Target: Large ribosomal subunit protein uL29, MTVLHVQEIRDMTPAEREAELDDLKTELLNARAVQAAGGAPENPGRIKELRKAIARIKTIQGEEGDLQENE
Starting nanobody, the binder: QVQLQESGGGLVQAGGSLTLSCAVSGLTDSNNVLGWFRQAPGKEREFVAAIVTGDGNTYYTDSVKGRFTISRDNAKNTVFLQMNSLKPEDTAVYYCAADTVDVSDSSGYFEDYWYWGQGTQVTVSS

The predicted pose of the binder on its target:
Amino acid sequence: MTVLHVQEIRDMTPAEREAELDDLKTELLNARAVQAAGGAPENPGRIKELRKAIARIKTIQGEEGDLQENE
Amino acid sequence: QVQLQESGGGLVQAGGSLTLSCAVSGLTDSNNVLGWFRQAPGKEREFVAAIVTGDGNTYYTDSVKGRFTISRDNAKNTVFLQMNSLKPEDTAVYYCAADTVDVSDSSGYFEDYWYWGQGTQVTVSS
């Protein structure tokens, strides 16, 4: 799993950040569903990386003003 | 406030069918895991089925594959569990559950957390 660097996220448009966020959320939710179903967890480091990437995108969305209500 | 309301439980004879429904409200994001767990007397709560609403992927525990089907109605934010070919070992309290990562950046959305309904009893008699 590739960790998104802050500058890569800042270089995105608001639409690109929202799309990337949705992709990461979907991946995280699938991993949690597999875990709930009794499957072996995906790489535990992967889940942690996904949570960090989501947090970084949401922080930058706030800094850049992507979502008016989040200001 | 996330709220989950189950319905459709009851008494049914072995080989019969039931449909459970769960109305979900209060979710701020349309991308979630919605699903069902059950707890039989004297047993731990176990996973039954889930759907990831972002891509539509479904998951089932092995003991219900081919007999149970999870589905949802996007317009009503309602999830269903169609239970066919019911067996006495399916007797349990069934809980609707939701898992989401998008609460808000200030609310601790990094918690490993499921929201739960109050449960509905399904009893399968032989």
Every structure and every binding verdict below is computed, with the verdicts resting on how the predicted interfaces score; nothing here is measured.

Trial 1: position 55

Q: The first parent is the starting nanobody. Should aspartate 55 to serine be considered a gain-of-binding mutation?

A: No, it is predicted to lose binding, by a clear margin. Asp55 sits in CDR2, where it lies against the target's Thr26 and hydrogen-bonds to the target's Asn30. The model does not place the serine variant reliably, so its new contacts cannot be read. A likely reason is that serine, shorter and uncharged, is a poorer partner for these two polar residues. The parent keeps Asp55.

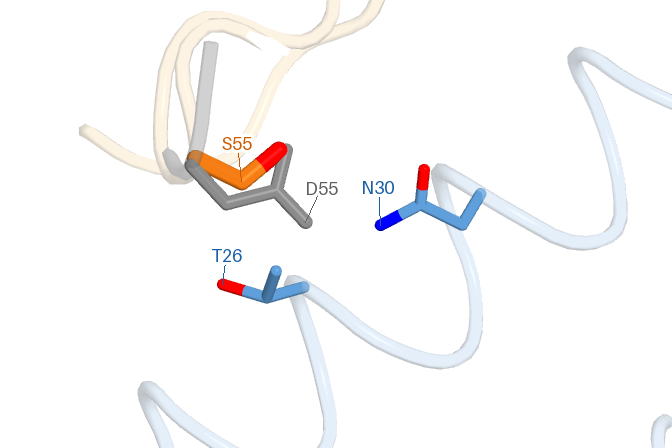
Aspartate 55 to serine, laid onto the earlier design's pose, with the old side chain in gray, the new one in orange and target residues Thr26 and Asn30 in blue. Each close-up shows one of several predicted models, with close polar atoms joined by dashes; the text follows the consensus of the predictions, so the two can differ.

Trial 2: positions 59 and 109

Q: Is the variant with tyrosine 59 to lysine and tyrosine 109 to histidine worth synthesizing if the goal is tighter predicted binding?

A: No, it is predicted to bind much less well. In the parent, CDR2 Tyr59 hydrogen-bonds to the target's Asn30 and covers the target's Ala33 and Val34, while CDR3 Tyr109 makes no steady contact with the target. The variant has no trustworthy pose. Lysine has no aromatic ring to cover Ala33 and Val34, which may be part of the problem, but the two mutations are not separated. Neither is kept.

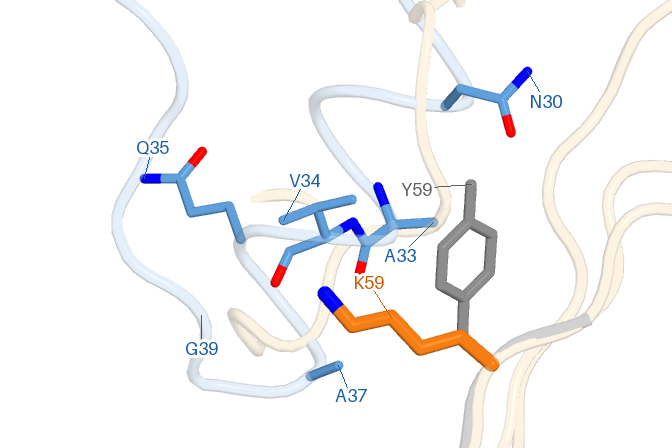
Tyrosine 59 to lysine, laid onto the earlier design's pose, near target residues Asn30, Ala33 and Val34.

Trial 3: positions 110 and 112

Q: What happens to predicted binding when phenylalanine 110 becomes valine and aspartate 112 becomes glutamate?

A: It likely goes up, clearly. Both residues are in CDR3. Phe110 only grazes the target's Ala55, whereas Val110 nestles against Arg51, Ile54 and Ala55. Asp112 pairs with the target's Arg32; Glu112 forms salt bridges with both Arg32 and Arg51. Glutamate's extra length plausibly helps it serve two arginines, though the trial cannot divide the credit between the mutations. Both carry forward into the new parent.

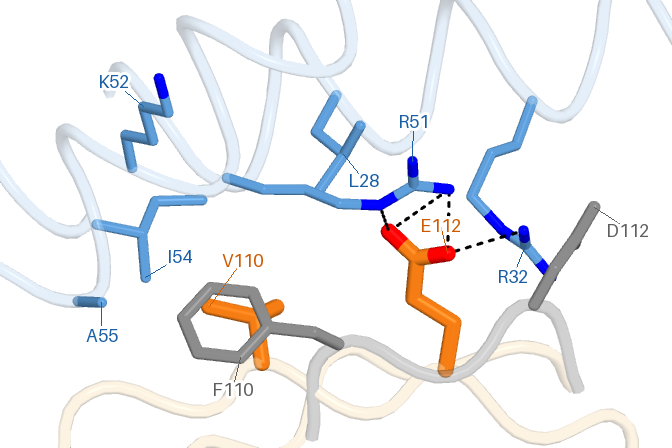
Phenylalanine 110 to valine and aspartate 112 to glutamate, with target residues Arg32, Arg51, Ile54 and Ala55 among those drawn.

Trial 4: positions 52 and 59

Q: True or false: compared with the parent, valine 52 to proline plus tyrosine 59 to histidine changes predicted binding very little.

A: False; binding is predicted to deteriorate badly. Val52, in CDR2, rests on the target's Leu29 and Asn30, and its neighbor Tyr59 holds Asn30, Ala33 and Val34. No dependable pose emerges for the variant. Histidine is smaller and more polar than tyrosine, so it may cover Ala33 and Val34 less well, but proline's share of the damage is unknown. The parent is unchanged.

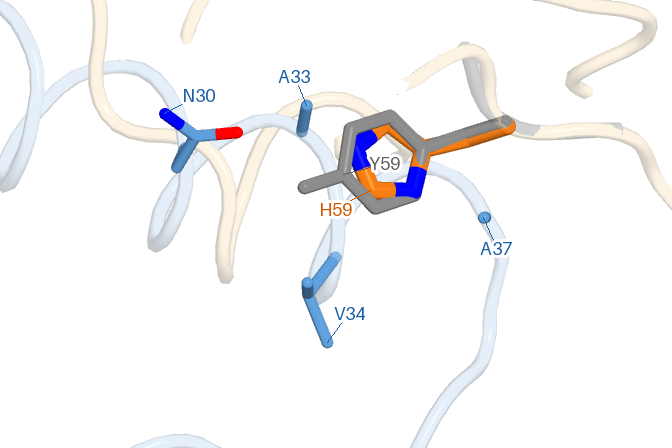
Tyrosine 59 to histidine, laid onto the earlier design's pose, near target residues Asn30, Ala33 and Val34.

Trial 5: positions 52 and 57

Q: Is the variant with valine 52 to leucine and asparagine 57 to phenylalanine predicted to be a stronger binder?

A: No, it is predicted to be a much weaker one. Val52 touches the target's Leu29 and Asn30, and CDR2 Asn57 hydrogen-bonds to that same Asn30. The variant's pose is too uncertain to interpret. Phenylalanine's side chain cannot hydrogen-bond as asparagine's does, a plausible cost, but leucine 52 changes at the same time. Neither mutation is kept.

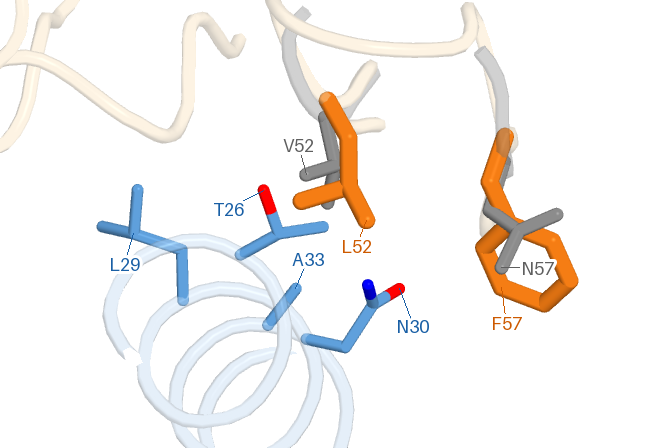
Valine 52 to leucine and asparagine 57 to phenylalanine, laid onto the earlier design's pose, with target residues Leu29 and Asn30 among those drawn.

Trial 6: position 101

Q: Should valine 101 to proline be considered a gain-of-binding mutation?

A: No, binding is predicted to be about neutral. CDR3 Val101 sits on the target's Leu28 and Leu29; Pro101 keeps Leu29 but trades Leu28 for Lys25. The whole pose shifts, and contacts elsewhere disappear: Val103 with the target's Lys58, and Val110 with Arg51 and Ile54. Those losses would suggest a decline, so the contacts do not explain the even result. The parent keeps Val101.

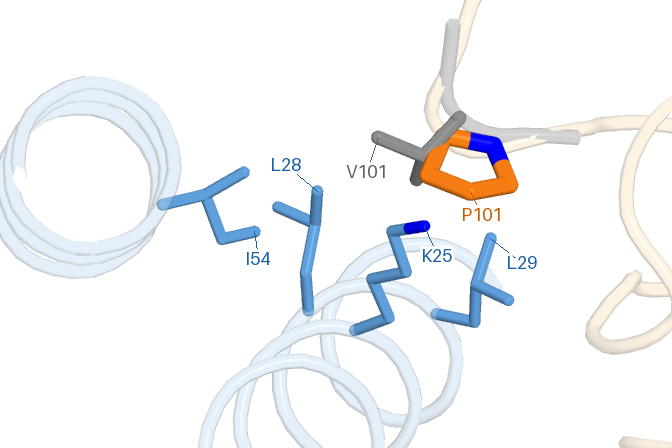
Valine 101 to proline, with target residues Lys25, Leu28, Leu29 and Ile54.

Trial 7: positions 54 and 110

Q: Is the variant with glycine 54 to serine and valine 110 to leucine worth synthesizing if the aim is a higher predicted affinity?

A: No, its predicted binding is plainly weaker. In CDR2, Gly54 has only marginal contact with the target's Thr26, and Ser54 gains a hydrogen bond to it. In CDR3, however, Leu110 keeps Arg51 and gives up Ile54 and Ala55, and Asn31 loses its hydrogen bond to the target's Asp22. The new bond apparently does not repay these losses. The parent keeps Gly54 and Val110.

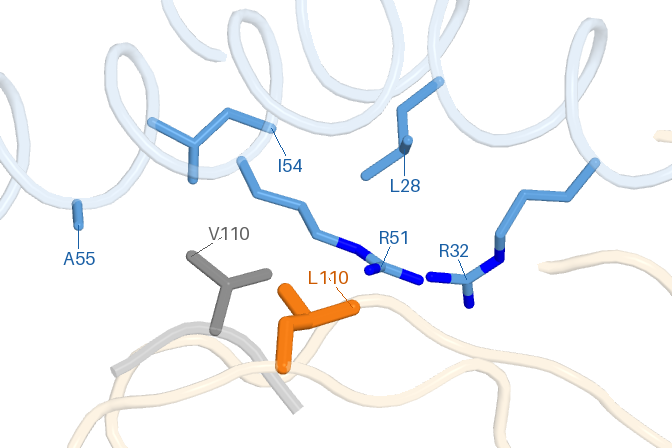
Valine 110 to leucine, with target residues Arg51, Ile54 and Ala55 among those drawn.

Trial 8: positions 29 and 54

Q: What happens to predicted binding when aspartate 29 becomes tyrosine and glycine 54 becomes serine?

A: It likely goes down, and by a lot. Asp29, in CDR1, forms a salt bridge with the target's Lys25, while Gly54 is at the edge of Thr26. The variant's contacts cannot be resolved with confidence. Tyrosine lacks the negative charge that pairs with Lys25, which may account for some of the drop; the serine is not ruled out. Neither mutation is adopted.

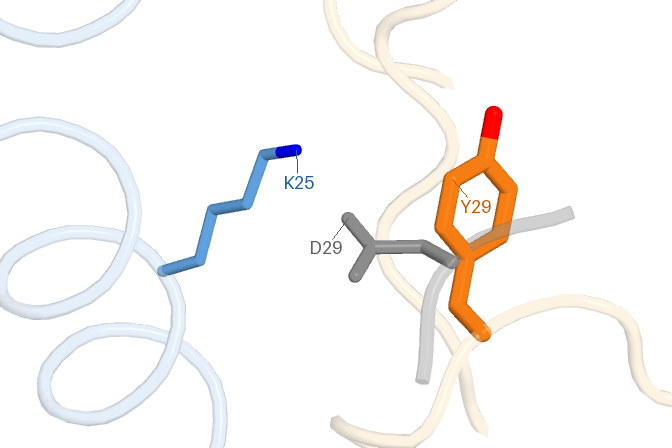
Aspartate 29 to tyrosine, with target residue Lys25.

Trial 9: positions 59 and 114

Q: True or false: compared with the parent, tyrosine 59 to glutamate plus tryptophan 114 to phenylalanine changes predicted binding very little.

A: False; binding is predicted to deteriorate sharply. Tyr59 does its usual work on the target's Asn30, Ala33 and Val34, while CDR3 Trp114 makes only glancing contact with the target's Arg32 and Ala36. The model settles on no clear pose. Putting a charged glutamate beside nonpolar Ala33 and Val34 is a plausible penalty, though phenylalanine 114 may contribute. The parent stands.

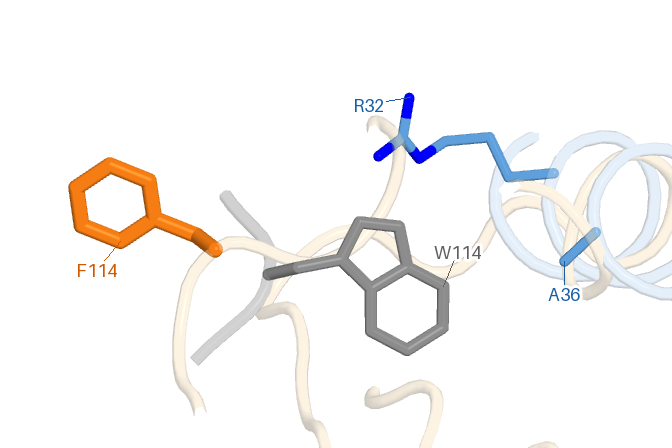
Tryptophan 114 to phenylalanine, laid onto the earlier design's pose, near target residues Arg32 and Ala36.

Trial 10: positions 33 and 101

Q: Is the variant with valine 33 to isoleucine and valine 101 to isoleucine predicted to be a stronger binder?

A: Yes, it is predicted to be clearly stronger. CDR1 Val33 touches the target's Leu29 and Ala33; Ile33 adds Arg32. Val101 touches Leu28 and Leu29; Ile101 adds Lys25. Glu112 no longer lies against Arg51, though its salt bridges remain. Isoleucine is slightly larger than valine and equally nonpolar, so it probably covers more of this surface, but the two mutations are not separated. Both join the parent.

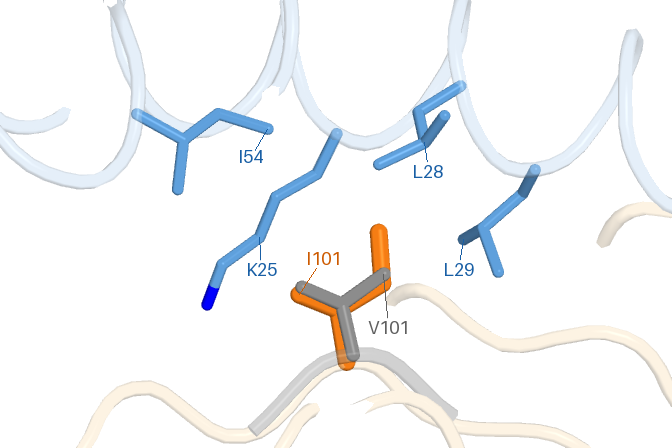
Valine 101 to isoleucine, with target residues Lys25, Leu28, Leu29 and Ile54.

Trial 11: positions 57 and 59

Q: Should asparagine 57 to leucine with tyrosine 59 to arginine be considered a gain-of-binding change?

A: No, it is predicted to lose much of its binding. Asn57 and Tyr59 both hydrogen-bond to the target's Asn30, and Tyr59 also covers Ala33 and Val34. The variant yields no reliable pose. Leucine cannot hydrogen-bond through its side chain, and arginine brings charge to a nonpolar patch; either could hurt, and the trial does not say which does. The parent keeps both residues.

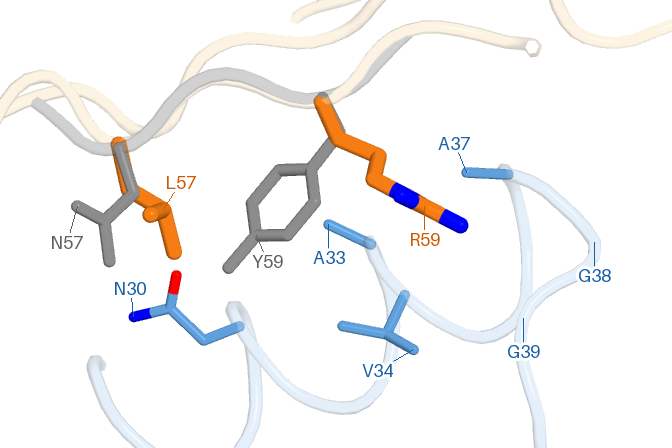
Tyrosine 59 to arginine and asparagine 57 to leucine, laid onto the earlier design's pose, with target residues Asn30, Ala33 and Val34 among those drawn.

Trial 12: position 32

Q: Is asparagine 32 to valine worth synthesizing if the goal is stronger predicted binding?

A: Probably not; predicted binding looks unchanged. Asn32, in CDR1, makes only slight contact with the target's Leu29, and Val32 does the same. With so little touching the target before or after, swapping a polar side chain for a nonpolar one probably has little to act on. The parent keeps Asn32.

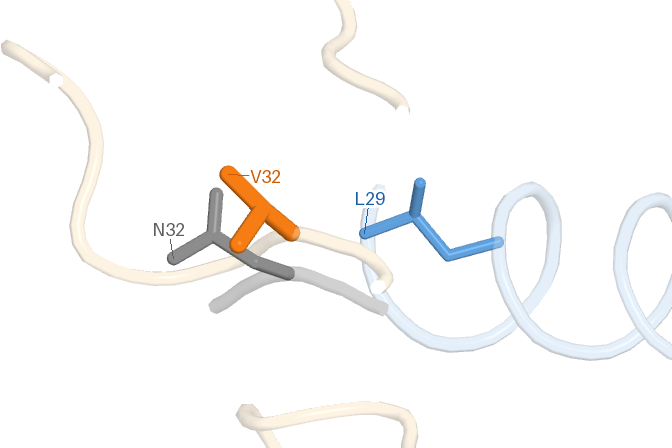
Asparagine 32 to valine, with target residue Leu29.

Trial 13: positions 29 and 103

Q: What happens to predicted binding when aspartate 29 becomes leucine and valine 103 becomes threonine?

A: It likely goes down steeply. Asp29 pairs with the target's Lys25, and CDR3 Val103 lies along the target's Lys58. The variant's pose is not dependable. Leucine carries no charge to offer Lys25, a likely cost, but threonine 103 is also new, so the blame stays shared. The parent is unchanged.

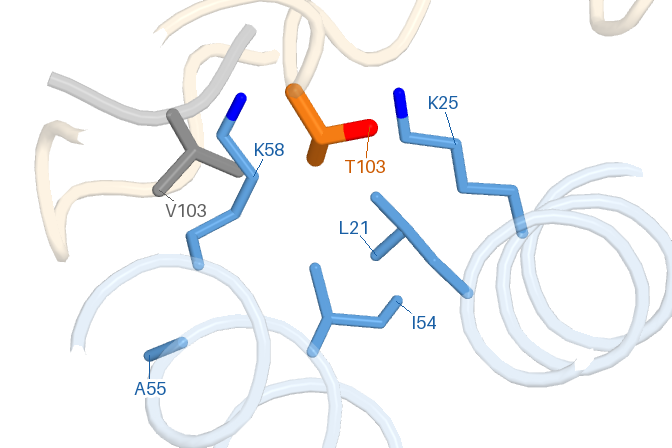
Valine 103 to threonine, laid onto the earlier design's pose, with target residues Ile54, Ala55 and Lys58 among those drawn.

Trial 14: positions 33 and 54

Q: True or false: compared with the parent, isoleucine 33 to tyrosine plus glycine 54 to tyrosine changes predicted binding very little.

A: False; binding is predicted to deteriorate greatly. Ile33 is in close contact with the target's Leu29, Arg32 and Ala33, while Gly54 lies at the margin near Thr26. No pose can be trusted for the variant. Two much bulkier side chains may not fit where a compact one and a bare glycine sat, but which does the harm is unresolved. Ile33 and Gly54 stay.

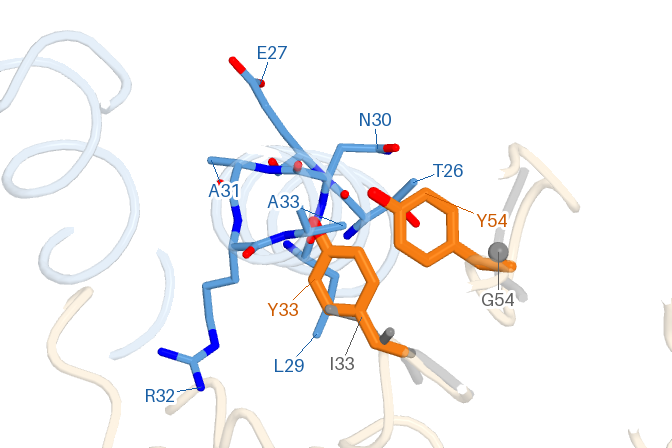
Isoleucine 33 to tyrosine and glycine 54 to tyrosine, laid onto the earlier design's pose, with target residues Thr26, Leu29, Arg32 and Ala33 among those drawn.

Trial 15: position 99

Q: Is the aspartate 99 to tyrosine variant predicted to be a stronger binder?

A: Yes, it is predicted to be clearly stronger. CDR3 Asp99 forms a salt bridge with the target's Arg32. Tyr99 gives that up but hydrogen-bonds to Arg32 and lies against both Arg32 and Leu29. Val110 also gains a backbone hydrogen bond to the target's Arg51, while Glu112 keeps its salt bridge to Arg32 but loses its packing there. Tyrosine's broad ring, able to cover a nonpolar neighbor too, probably outweighs the lost charge. Tyr99 enters the parent.

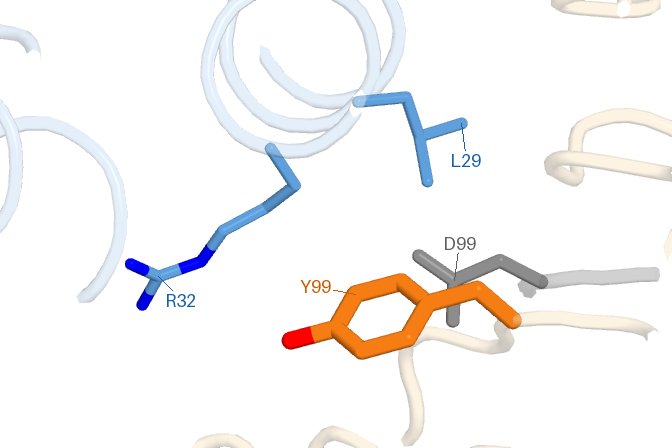
Aspartate 99 to tyrosine, with target residues Leu29 and Arg32.

Trial 16: positions 59 and 99

Q: Should tyrosine 59 to lysine with tyrosine 99 to glutamate be considered a gain-of-binding change?

A: No, it is predicted to lose binding heavily. Lys59 still touches the target's Ala33 and Val34 but drops the hydrogen bond to Asn30. Glu99 forms a salt bridge with Arg32 but no longer reaches Leu29. Elsewhere, Asn31 loses its hydrogen bond to Asp22, and Glu112 its salt bridge to Arg32. The new charge pairing seems only to replace an old one, at the cost of other contacts. The parent keeps both tyrosines.

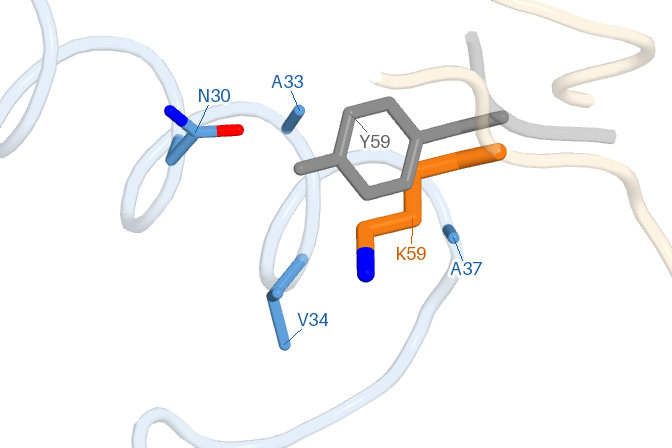
Tyrosine 59 to lysine, with target residues Asn30, Ala33, Val34 and Ala37.

Trial 17: positions 29 and 59

Q: Is the variant with aspartate 29 to leucine and tyrosine 59 to leucine worth synthesizing if a gain in predicted binding is the goal?

A: No, its binding is predicted to be weaker. The binder's Leu29 finds no steady partner, so the salt bridge to the target's Lys25 is gone. Leu59 still covers Ala33 and Val34 but loses the hydrogen bond to Asn30. Asn31 now touches Lys25 but loses its hydrogen bond to the backbone of Asp22. Nonpolar leucines can replace neither polar link, the likeliest reason for the decline. Neither mutation is kept.

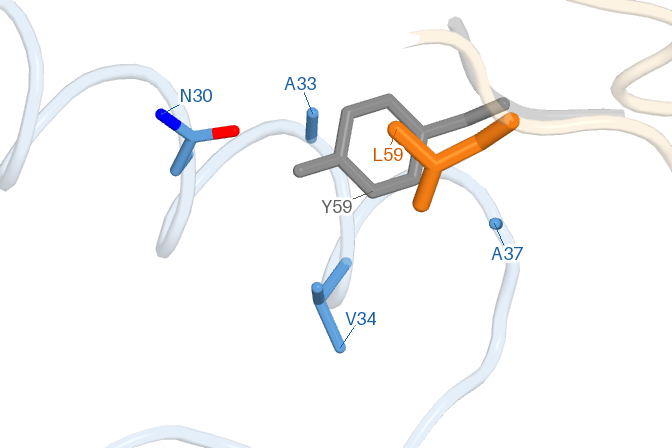
Tyrosine 59 to leucine, with target residues Asn30, Ala33, Val34 and Ala37.

The design that stands

The last parent is the overall best, and it is predicted to bind far better than the starting nanobody. It carries five mutations: valine 33 to isoleucine, aspartate 99 to tyrosine, valine 101 to isoleucine, phenylalanine 110 to valine and aspartate 112 to glutamate.
Final design: QVQLQESGGGLVQAGGSLTLSCAVSGLTDSNNILGWFRQAPGKEREFVAAIVTGDGNTYYTDSVKGRFTISRDNAKNTVFLQMNSLKPEDTAVYYCAAYTIDVSDSSGYVEEYWYWGQGTQVTVSS

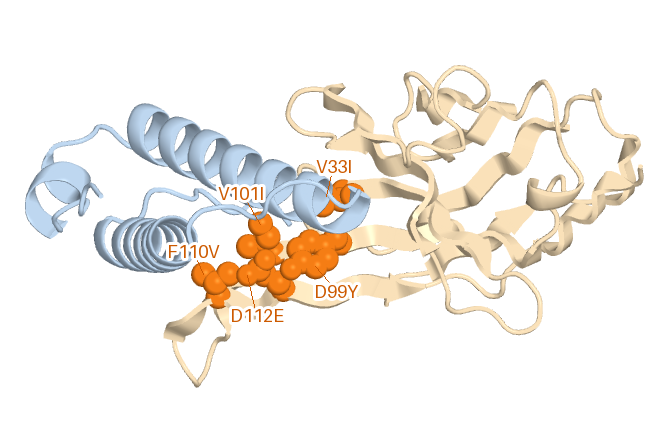
The whole final complex, with the target in pale blue, the binder in pale orange and the side chains that differ from the start as orange spheres.

What this target wants from a binder

Q: Which positions carry the interface, and what does each need?

A: The target offers a helical surface where nonpolar residues lie among positive charges, and the predictions favor a binder that answers both. At the nonpolar center, around the target's Leu28 and Leu29, they favor compact, branched side chains: isoleucine at 33 and 101, tested together. Position 101 also tolerates proline. Valine at 110 suits Ile54 and Ala55; phenylalanine and leucine there belong to designs predicted to be weaker, though always alongside another change.

For the positive charges, the predictions favor glutamate at 112, facing Arg32 and Arg51, though it arrives together with valine 110. They also favor aspartate at 29, facing Lys25, whose replacements are likewise tried only in pairs. At 99, tyrosine is predicted to beat aspartate on its own evidence, so a matching charge is not always the best answer to an arginine.

Around the target's Asn30, the predictions favor keeping Asp55, Asn57 and Tyr59. Only Asp55 is tested alone. At 59, lysine, histidine, glutamate, arginine and leucine all fail to improve the prediction, each paired with another mutation, which suggests that tyrosine's ring and its hydrogen bond both matter.

Q: What should be avoided?

A: The predictions disfavor removing the polar links to Asn30 or the charge facing Lys25, and they give no support for bulk at 33 and 54, although that pair is never split. Position 32 appears to matter little. Changes at 52, 103, 109 and 114 appear only within pairs predicted to lose binding, so their individual effects remain open.